# Designing a nanobody against a DUF2089 domain-containing protein

The target is a DUF2089 domain-containing protein from Clostridium luticellarii.

Target sequence: MGLVAADFEMSKFEYLTKDQLKFIEVFLKNRGNIKDVEKELGISYPTVRSKLDEVIAALGYNVSQSSKVDKKKIVDMLDRGEITADQAIKMMNE

Starting nanobody, numbered sequentially along the chain: QVQLVESGGGLVQAGGSLRLSCAVSGRTSSIYTMGWFRQAPGKEREFVATITWKIGFTLYADSVKGRFTISRDTAKNMVFLQMNSLKIEDTALYYCAVILNYKGGDSSDESAYDYWGQGTQVTVSS

Backbone model:
Amino acid sequence: MGLVAADFEMSKFEYLTKDQLKFIEVFLKNRGNIKDVEKELGISYPTVRSKLDEVIAALGYNVSQSSKVDKKKIVDMLDRGEITADQAIKMMNE
Amino acid sequence: QVQLVESGGGLVQAGGSLRLSCAVSGRTSSIYTMGWFRQAPGKEREFVATITWKIGFTLYADSVKGRFTISRDTAKNMVFLQMNSLKIEDTALYYCAVILNYKGGDSSDESAYDYWGQGTQVTVSS
Repeated sequence: MGLVAADFEMSKFEYLTKDQLKFIEVFLKNRGNIKDVEKELGISYPTVRSKLDEVIAALGYNVSQSSKVDKKKIVDMLDRGEITADQAIKMMNE
Repeated sequence: QVQLVESGGGLVQAGGSLRLSCAVSGRTSSIYTMGWFRQAPGKEREFVATITWKIGFTLYADSVKGRFTISRDTAKNMVFLQMNSLKIEDTALYYCAVILNYKGGDSSDESAYDYWGQGTQVTVSS
């Protein structure tokens, strides 16, 4: 009875739930188009965003707070006269 | 037109299990998502679980995660709810519902659903 010793590295994806893996498949299939992901999974944009963040966290990465940083940056740009109020509103809604 | 008929409700002791079934008849070729909702006496109807028909993506209410499992049989046009580790708080009238035309939003929102069954009573005793 021989033992074959080999180094095995577990994929970070092995720690995801089946629903998280299905989410990733749909997300990639739709090339990140949020509207199409919403339609295929029957969930809203905030829920798509939340589930994406959950996957990122489950993979061991920090969930970005880029929306807060983006909002502060947008407000700063408005204060400096670099963008209009309409532009700022559009950027904050992305 | 689509009709939904729930079955499998009954009286069960806390800690027990029940399996609910929902049969869908009529224009079933366009089923988008099926869901289970429940309404306890004196309370608003609340989301329990949903499953997309084509790919089987599931959502659960926090209160039932790990205890309830939704599943489907697309060949028989049936959806199921396996309920384990039942609690007194699970006592409610359980409704099956269907989405035929997705209109945006979350499938956990009862307003997304086009047709509803009459409900099956689940009573959990101590």

All structures and binding effects here are model predictions, not experimental findings.

1. Q: If we make Y32L/Y102D, do we lose predicted affinity? A: Yes, it falls sharply, and no reliable complex emerges. In the starting binder, Y32 in CDR1 hydrogen bonds to the target backbone at K39 and G42. Y102 in CDR3 rests against target E38, K39 and G42 and bonds to the I43 backbone. Removing both rings probably strips this patch of support, though either replacement could be responsible.

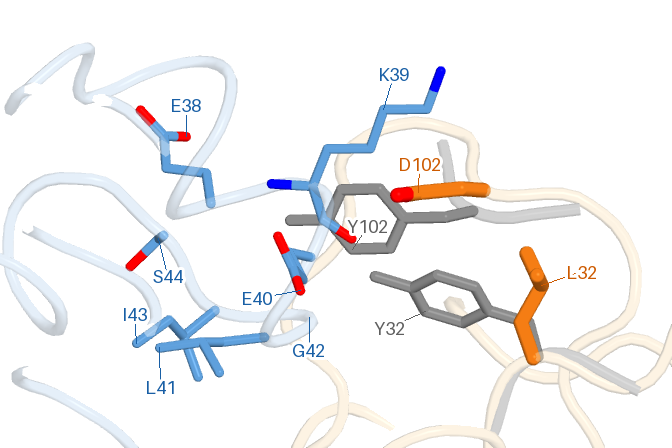
Y32L/Y102D laid onto the earlier pose near target K39 and G42, with old side chains gray, new ones orange and target residues blue. Dashes in these pictures mark polar contacts in a single prediction; some don't hold up in repeat predictions, and the text doesn't count them.

2. Q: In short, what is the expected effect of F57W on binding? A: It is expected to enhance binding. The binder's F57, in CDR2, lies against target D19, K22, F23, L41 and K51. Tryptophan trades K22 and F23 for I43 and hydrogen bonds to the D19 backbone, while binder T58 gains a backbone bond to D19. The larger ring and its NH apparently outweigh contacts lost between binder L59 and target I43, and binder G105 and target S44. This variant becomes the current lead.

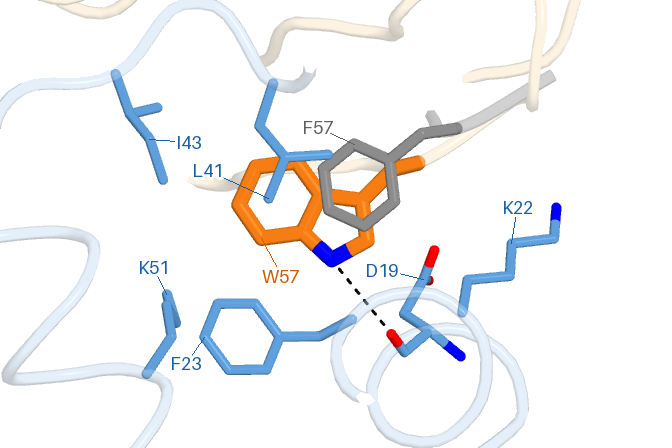
F57W with target D19, L41, I43 and K51.

3. Q: Any predicted binding penalty from T52R? A: Yes, a large one, and the binder's placement becomes uncertain. Its T52, in CDR2, sits against target L41. A long, charged arginine is probably a poor fit where a compact side chain meets a hydrophobic one.

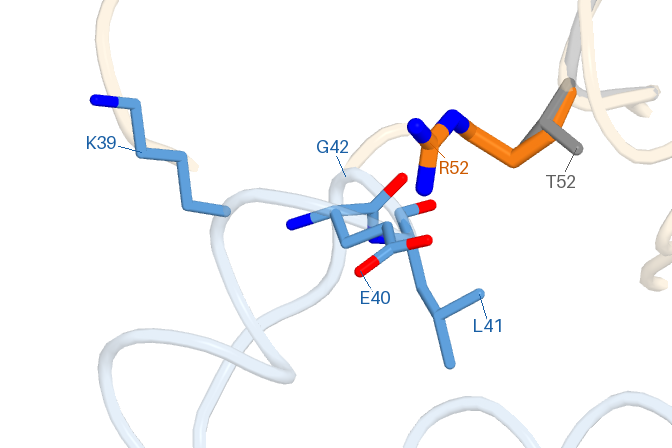
T52R laid onto the earlier pose, near target E40 and L41.

4. Q: What does Y32F/T58H do to binding? A: It weakens predicted binding. The binder's F32 still touches target G42 but, lacking a hydroxyl, loses the hydrogen bonds to the K39 and G42 backbone. In CDR2, H58 keeps threonine's bonding to target D19 and adds packing there, while binder W57 picks up target K22. The missing hydroxyl is the likelier cost, although it is not tested alone.

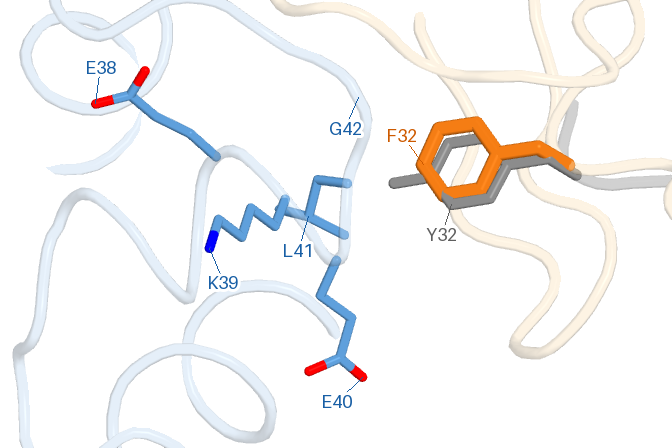
Y32F beside target K39 and G42.

5. Q: Does T52V/T58H damage binding to the target? A: It doesn't; predicted binding improves. Valine is about threonine's size and keeps the binder against target L41, with a methyl replacing the hydroxyl, which should suit a leucine neighbor. H58 again adds packing to its hydrogen bonds with target D19. Either or both could supply the gain, and both enter the current lead.

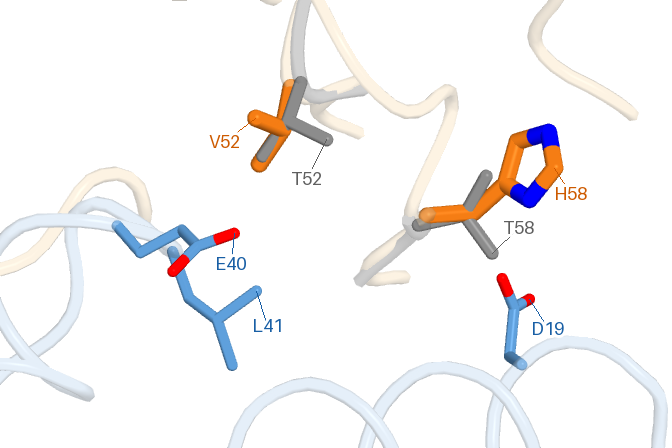
T52V/T58H with target D19, E40 and L41.

6. Q: Y102H/G105P: keep or toss, binding-wise? A: Toss; predicted binding is far worse, with no dependable pose. Histidine offers a smaller, more polar ring where binder Y102 covers target E38, K39 and G42. In the current lead, CDR3's G105 bonds backbone to backbone with target S44, and proline's rigidity and missing NH could disrupt that arrangement. The two effects cannot be separated.

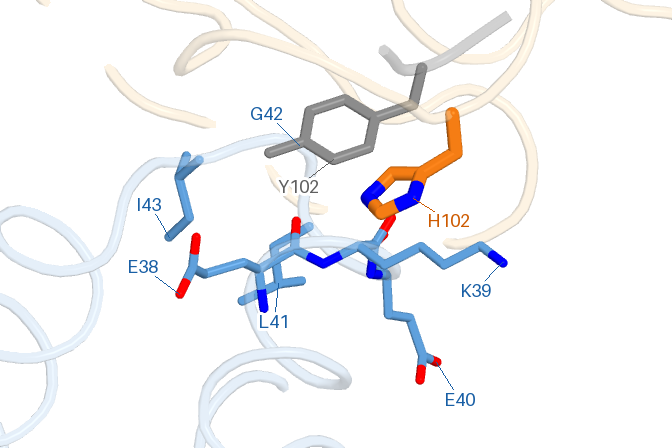
Y102H laid onto the earlier pose, near target E38, K39, G42 and I43.

7. Q: Do we lose affinity with Y32N/W57H? A: Yes, predicted affinity drops steeply, and the complex can no longer be modelled with confidence. Both replacements shrink an aromatic residue of the binder. Asparagine may not reach the target K39 backbone as Y32 does, and histidine has less surface than W57 to lay across target L41, I43 and K51.

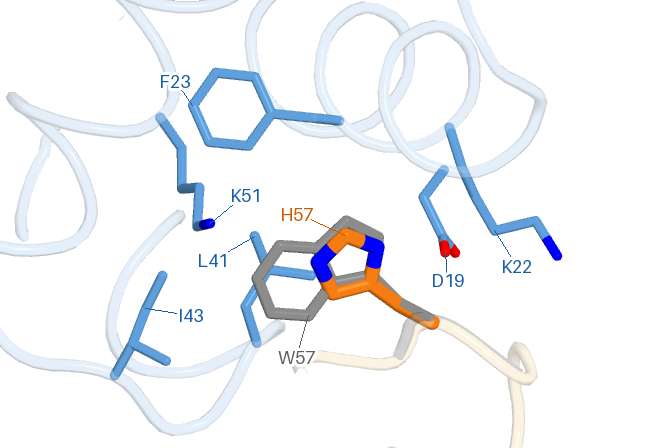
W57H laid onto the earlier pose, near target D19, L41, I43 and K51.

8. Q: How is Y32D expected to affect binding? A: It should diminish binding greatly, and no convincing pose is found. This time the binder's Y32 changes alone, so the loss belongs to this replacement. Aspartate is probably too short to reproduce tyrosine's bond to the target K39 backbone or its packing on G42, and its charge may be unwelcome near backbone carbonyls.

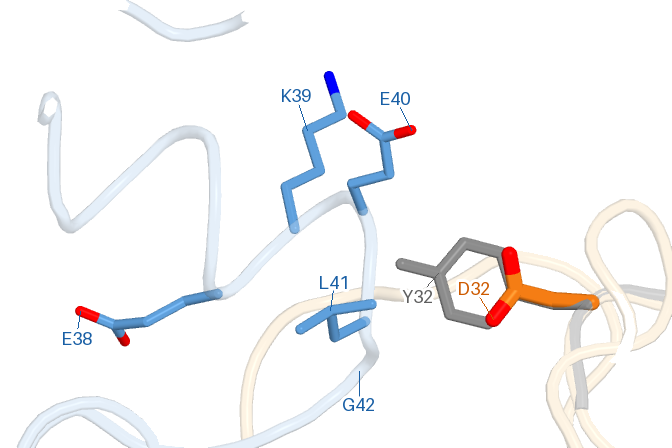
Y32D laid onto the earlier pose, near target K39 and G42.

9. Q: Is there a binding penalty from G56D/Y102F? A: None; the prediction is a bonus. The binder's G56, in CDR2, only grazes target D19 and K22, whereas D56 forms a salt bridge and a backbone hydrogen bond with K22. F102 stays against target K39 and G42 but gives up E38 and the bond to the I43 backbone. The new charge pair plausibly drives the gain, though it is not isolated. The current lead takes both replacements.

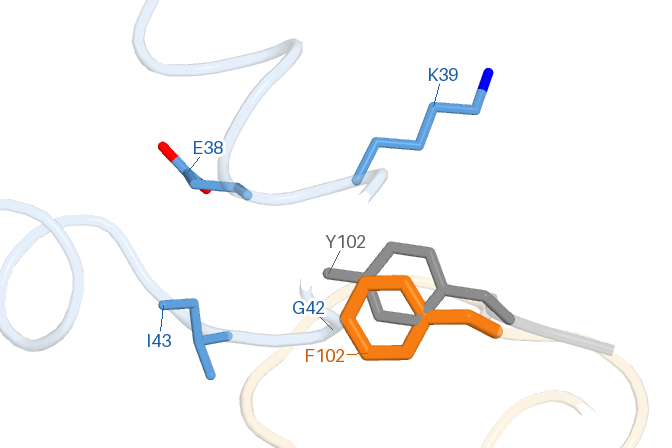
Y102F near target K39 and G42, with the old binder laid onto the new pose.

10. Q: What does D106S do to binding? A: In the model, it weakens binding. The binder's D106, in CDR3, packs against target I43 and S44 and hydrogen bonds to the S44 backbone and the S44 and T47 side chains. Serine merely brushes this loop, and binder G105 loses its bond to S44 too. The carboxylate seems to hold a network that a short hydroxyl side chain cannot.

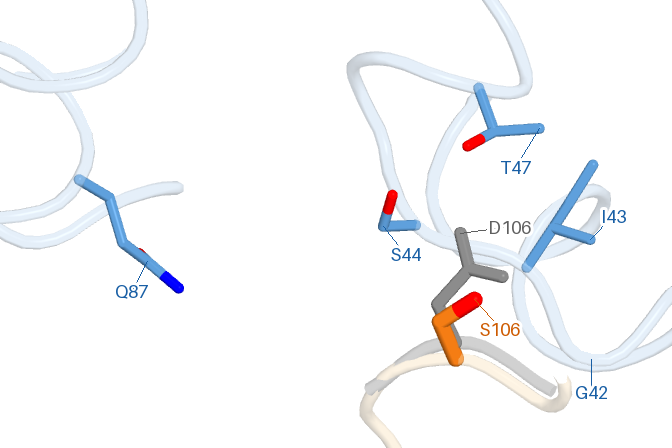
D106S with target I43, S44 and T47.

11. Q: Does D109E harm binding to the target? A: It doesn't; predicted binding is about the same. The binder's D109, in CDR3, has only a glancing contact with target Q87, and the longer glutamate finds no consistent partner. This position appears peripheral, and the current lead retains D109.

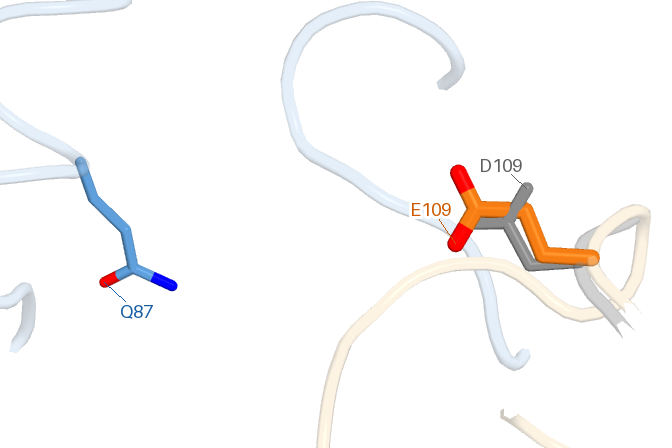
D109E and target Q87.

12. Q: Keep or toss W57F, as far as binding goes? A: Toss; modelled binding worsens. Back at binder position 57, phenylalanine still meets target D19 and L41, but loses I43, K51 and the hydrogen bond to the D19 backbone. This agrees with variant 2 and suggests that tryptophan's breadth and hydrogen bond donor both matter.

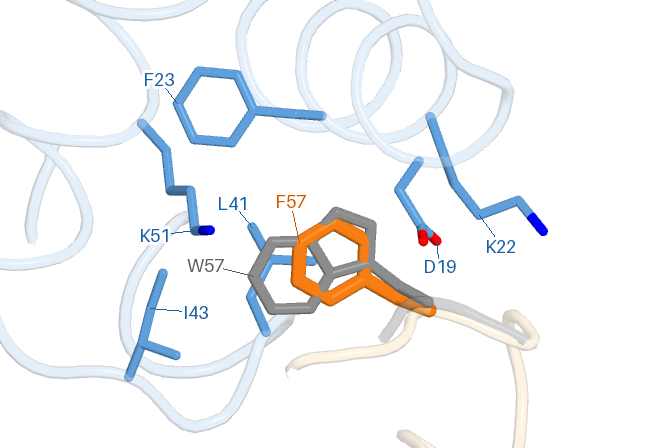
W57F with target D19, L41, I43 and K51.

13. Q: If we make I55R, do we lose affinity? A: Yes, predicted affinity falls a long way, leaving no trustworthy pose. The binder's I55, in CDR2, bonds to target K22 through its backbone, which arginine could in principle also do, so that contact does not explain the result. Extra length or a positive charge near the lysine may be the problem.

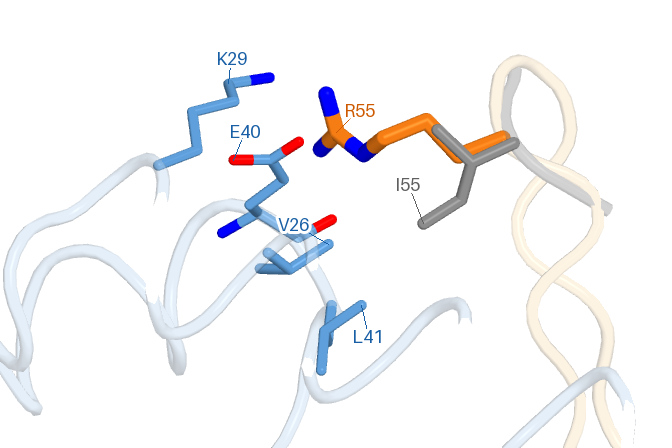
I55R laid onto the earlier pose, near target V26, K29, E40 and L41.

14. Q: Briefly, what should we expect from I55V/D109N? A: Essentially no effect on predicted binding. The binder's V55 preserves the backbone bond to target K22, suggesting that a smaller branched hydrophobic residue serves as well as isoleucine. N109 makes no lasting contact where aspartate skims target Q87. Neither replacement is carried forward.

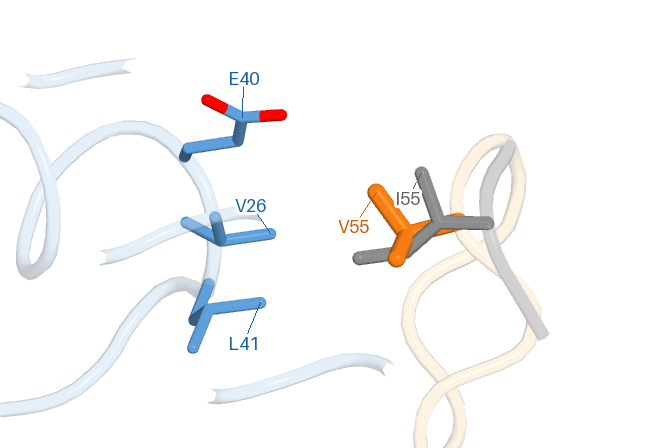
I55V with target V26, E40 and L41.

15. Q: Does S107K carry a binding penalty? A: Yes, a heavy one is predicted, and the binding mode becomes uncertain. The binder's S107, in CDR3, hydrogen bonds to the target G42 backbone through both its main chain and its side chain. Lysine removes the hydroxyl and probably needs more room than this close approach allows.

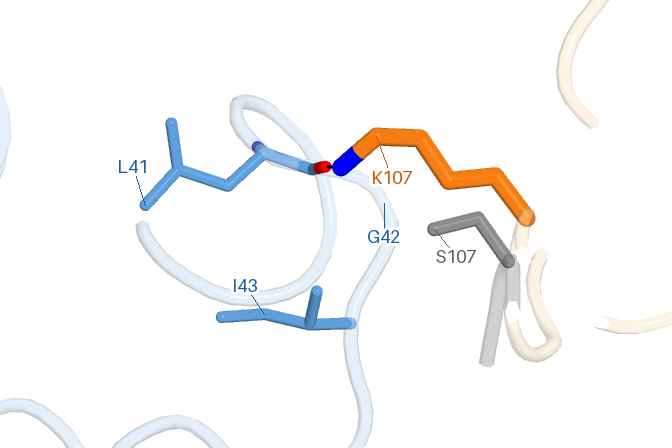
S107K with target L41, G42 and I43.

16. Q: What does D56W/D109Y do to binding? A: It greatly weakens predicted binding. The binder's W56 only brushes target D19, losing aspartate's salt bridge and backbone bond with K22, and neighboring I55 lets go of K22 as well. Y109 finds no steady partner. Since position 109 tolerates other replacements, D56W is the likelier cause, though the pair does not prove it.

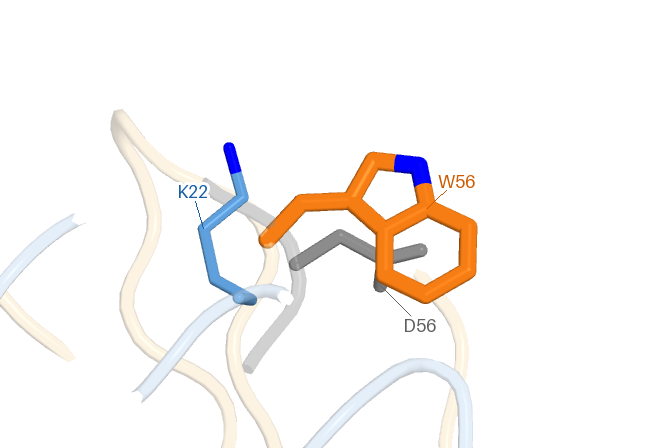
D56W and target K22.

The best design overall is variant 9, which carries T52V/G56D/F57W/T58H/Y102F. It is predicted to bind far better than the starting nanobody, with a confidently modelled interface.

Final sequence: QVQLVESGGGLVQAGGSLRLSCAVSGRTSSIYTMGWFRQAPGKEREFVATIVWKIDWHLYADSVKGRFTISRDTAKNMVFLQMNSLKIEDTALYYCAVILNFKGGDSSDESAYDYWGQGTQVTVSS

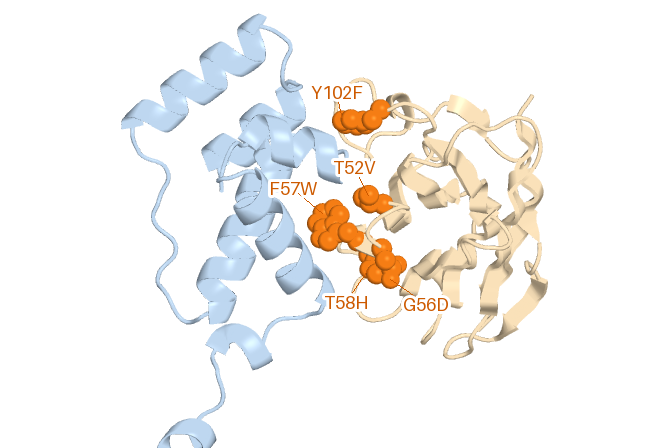
The final complex, with the target pale blue, the binder pale orange and side chains that differ from the start as orange spheres.

What does this target want from a binder? The predictions favor a CDR2 that pairs hydrophobic contact around target L41 and I43 with polar contact at D19 and K22. Tryptophan at binder position 57 is the best-supported choice, beating phenylalanine in both directions. The favored design also has a compact valine at 52, a branched hydrophobic residue at 55, aspartate at 56 facing K22 and histidine at 58 against D19, although the gains at 52, 56 and 58 all come from paired replacements.

Along the target's K39 to T47 stretch, the predictions favor hydrogen bonding to the backbone and nearby hydroxyls. That means keeping the binder's Y32, D106 and S107, and probably the flexible G105. Position 102 appears to suit a large aromatic ring, with the hydroxyl dispensable, while 109 seems to contribute little. The binder's framework K65 lies near the like-charged target K51, but no variant tests it.

The predictions argue against long, positively charged side chains at binder positions 52, 55 and 107, against aspartate at 32, and against shrinking W57 or D106. On weaker evidence from paired replacements, they also discourage other substitutes for Y32, smaller polar residues at 102, proline at 105 and a bulky aromatic at 56.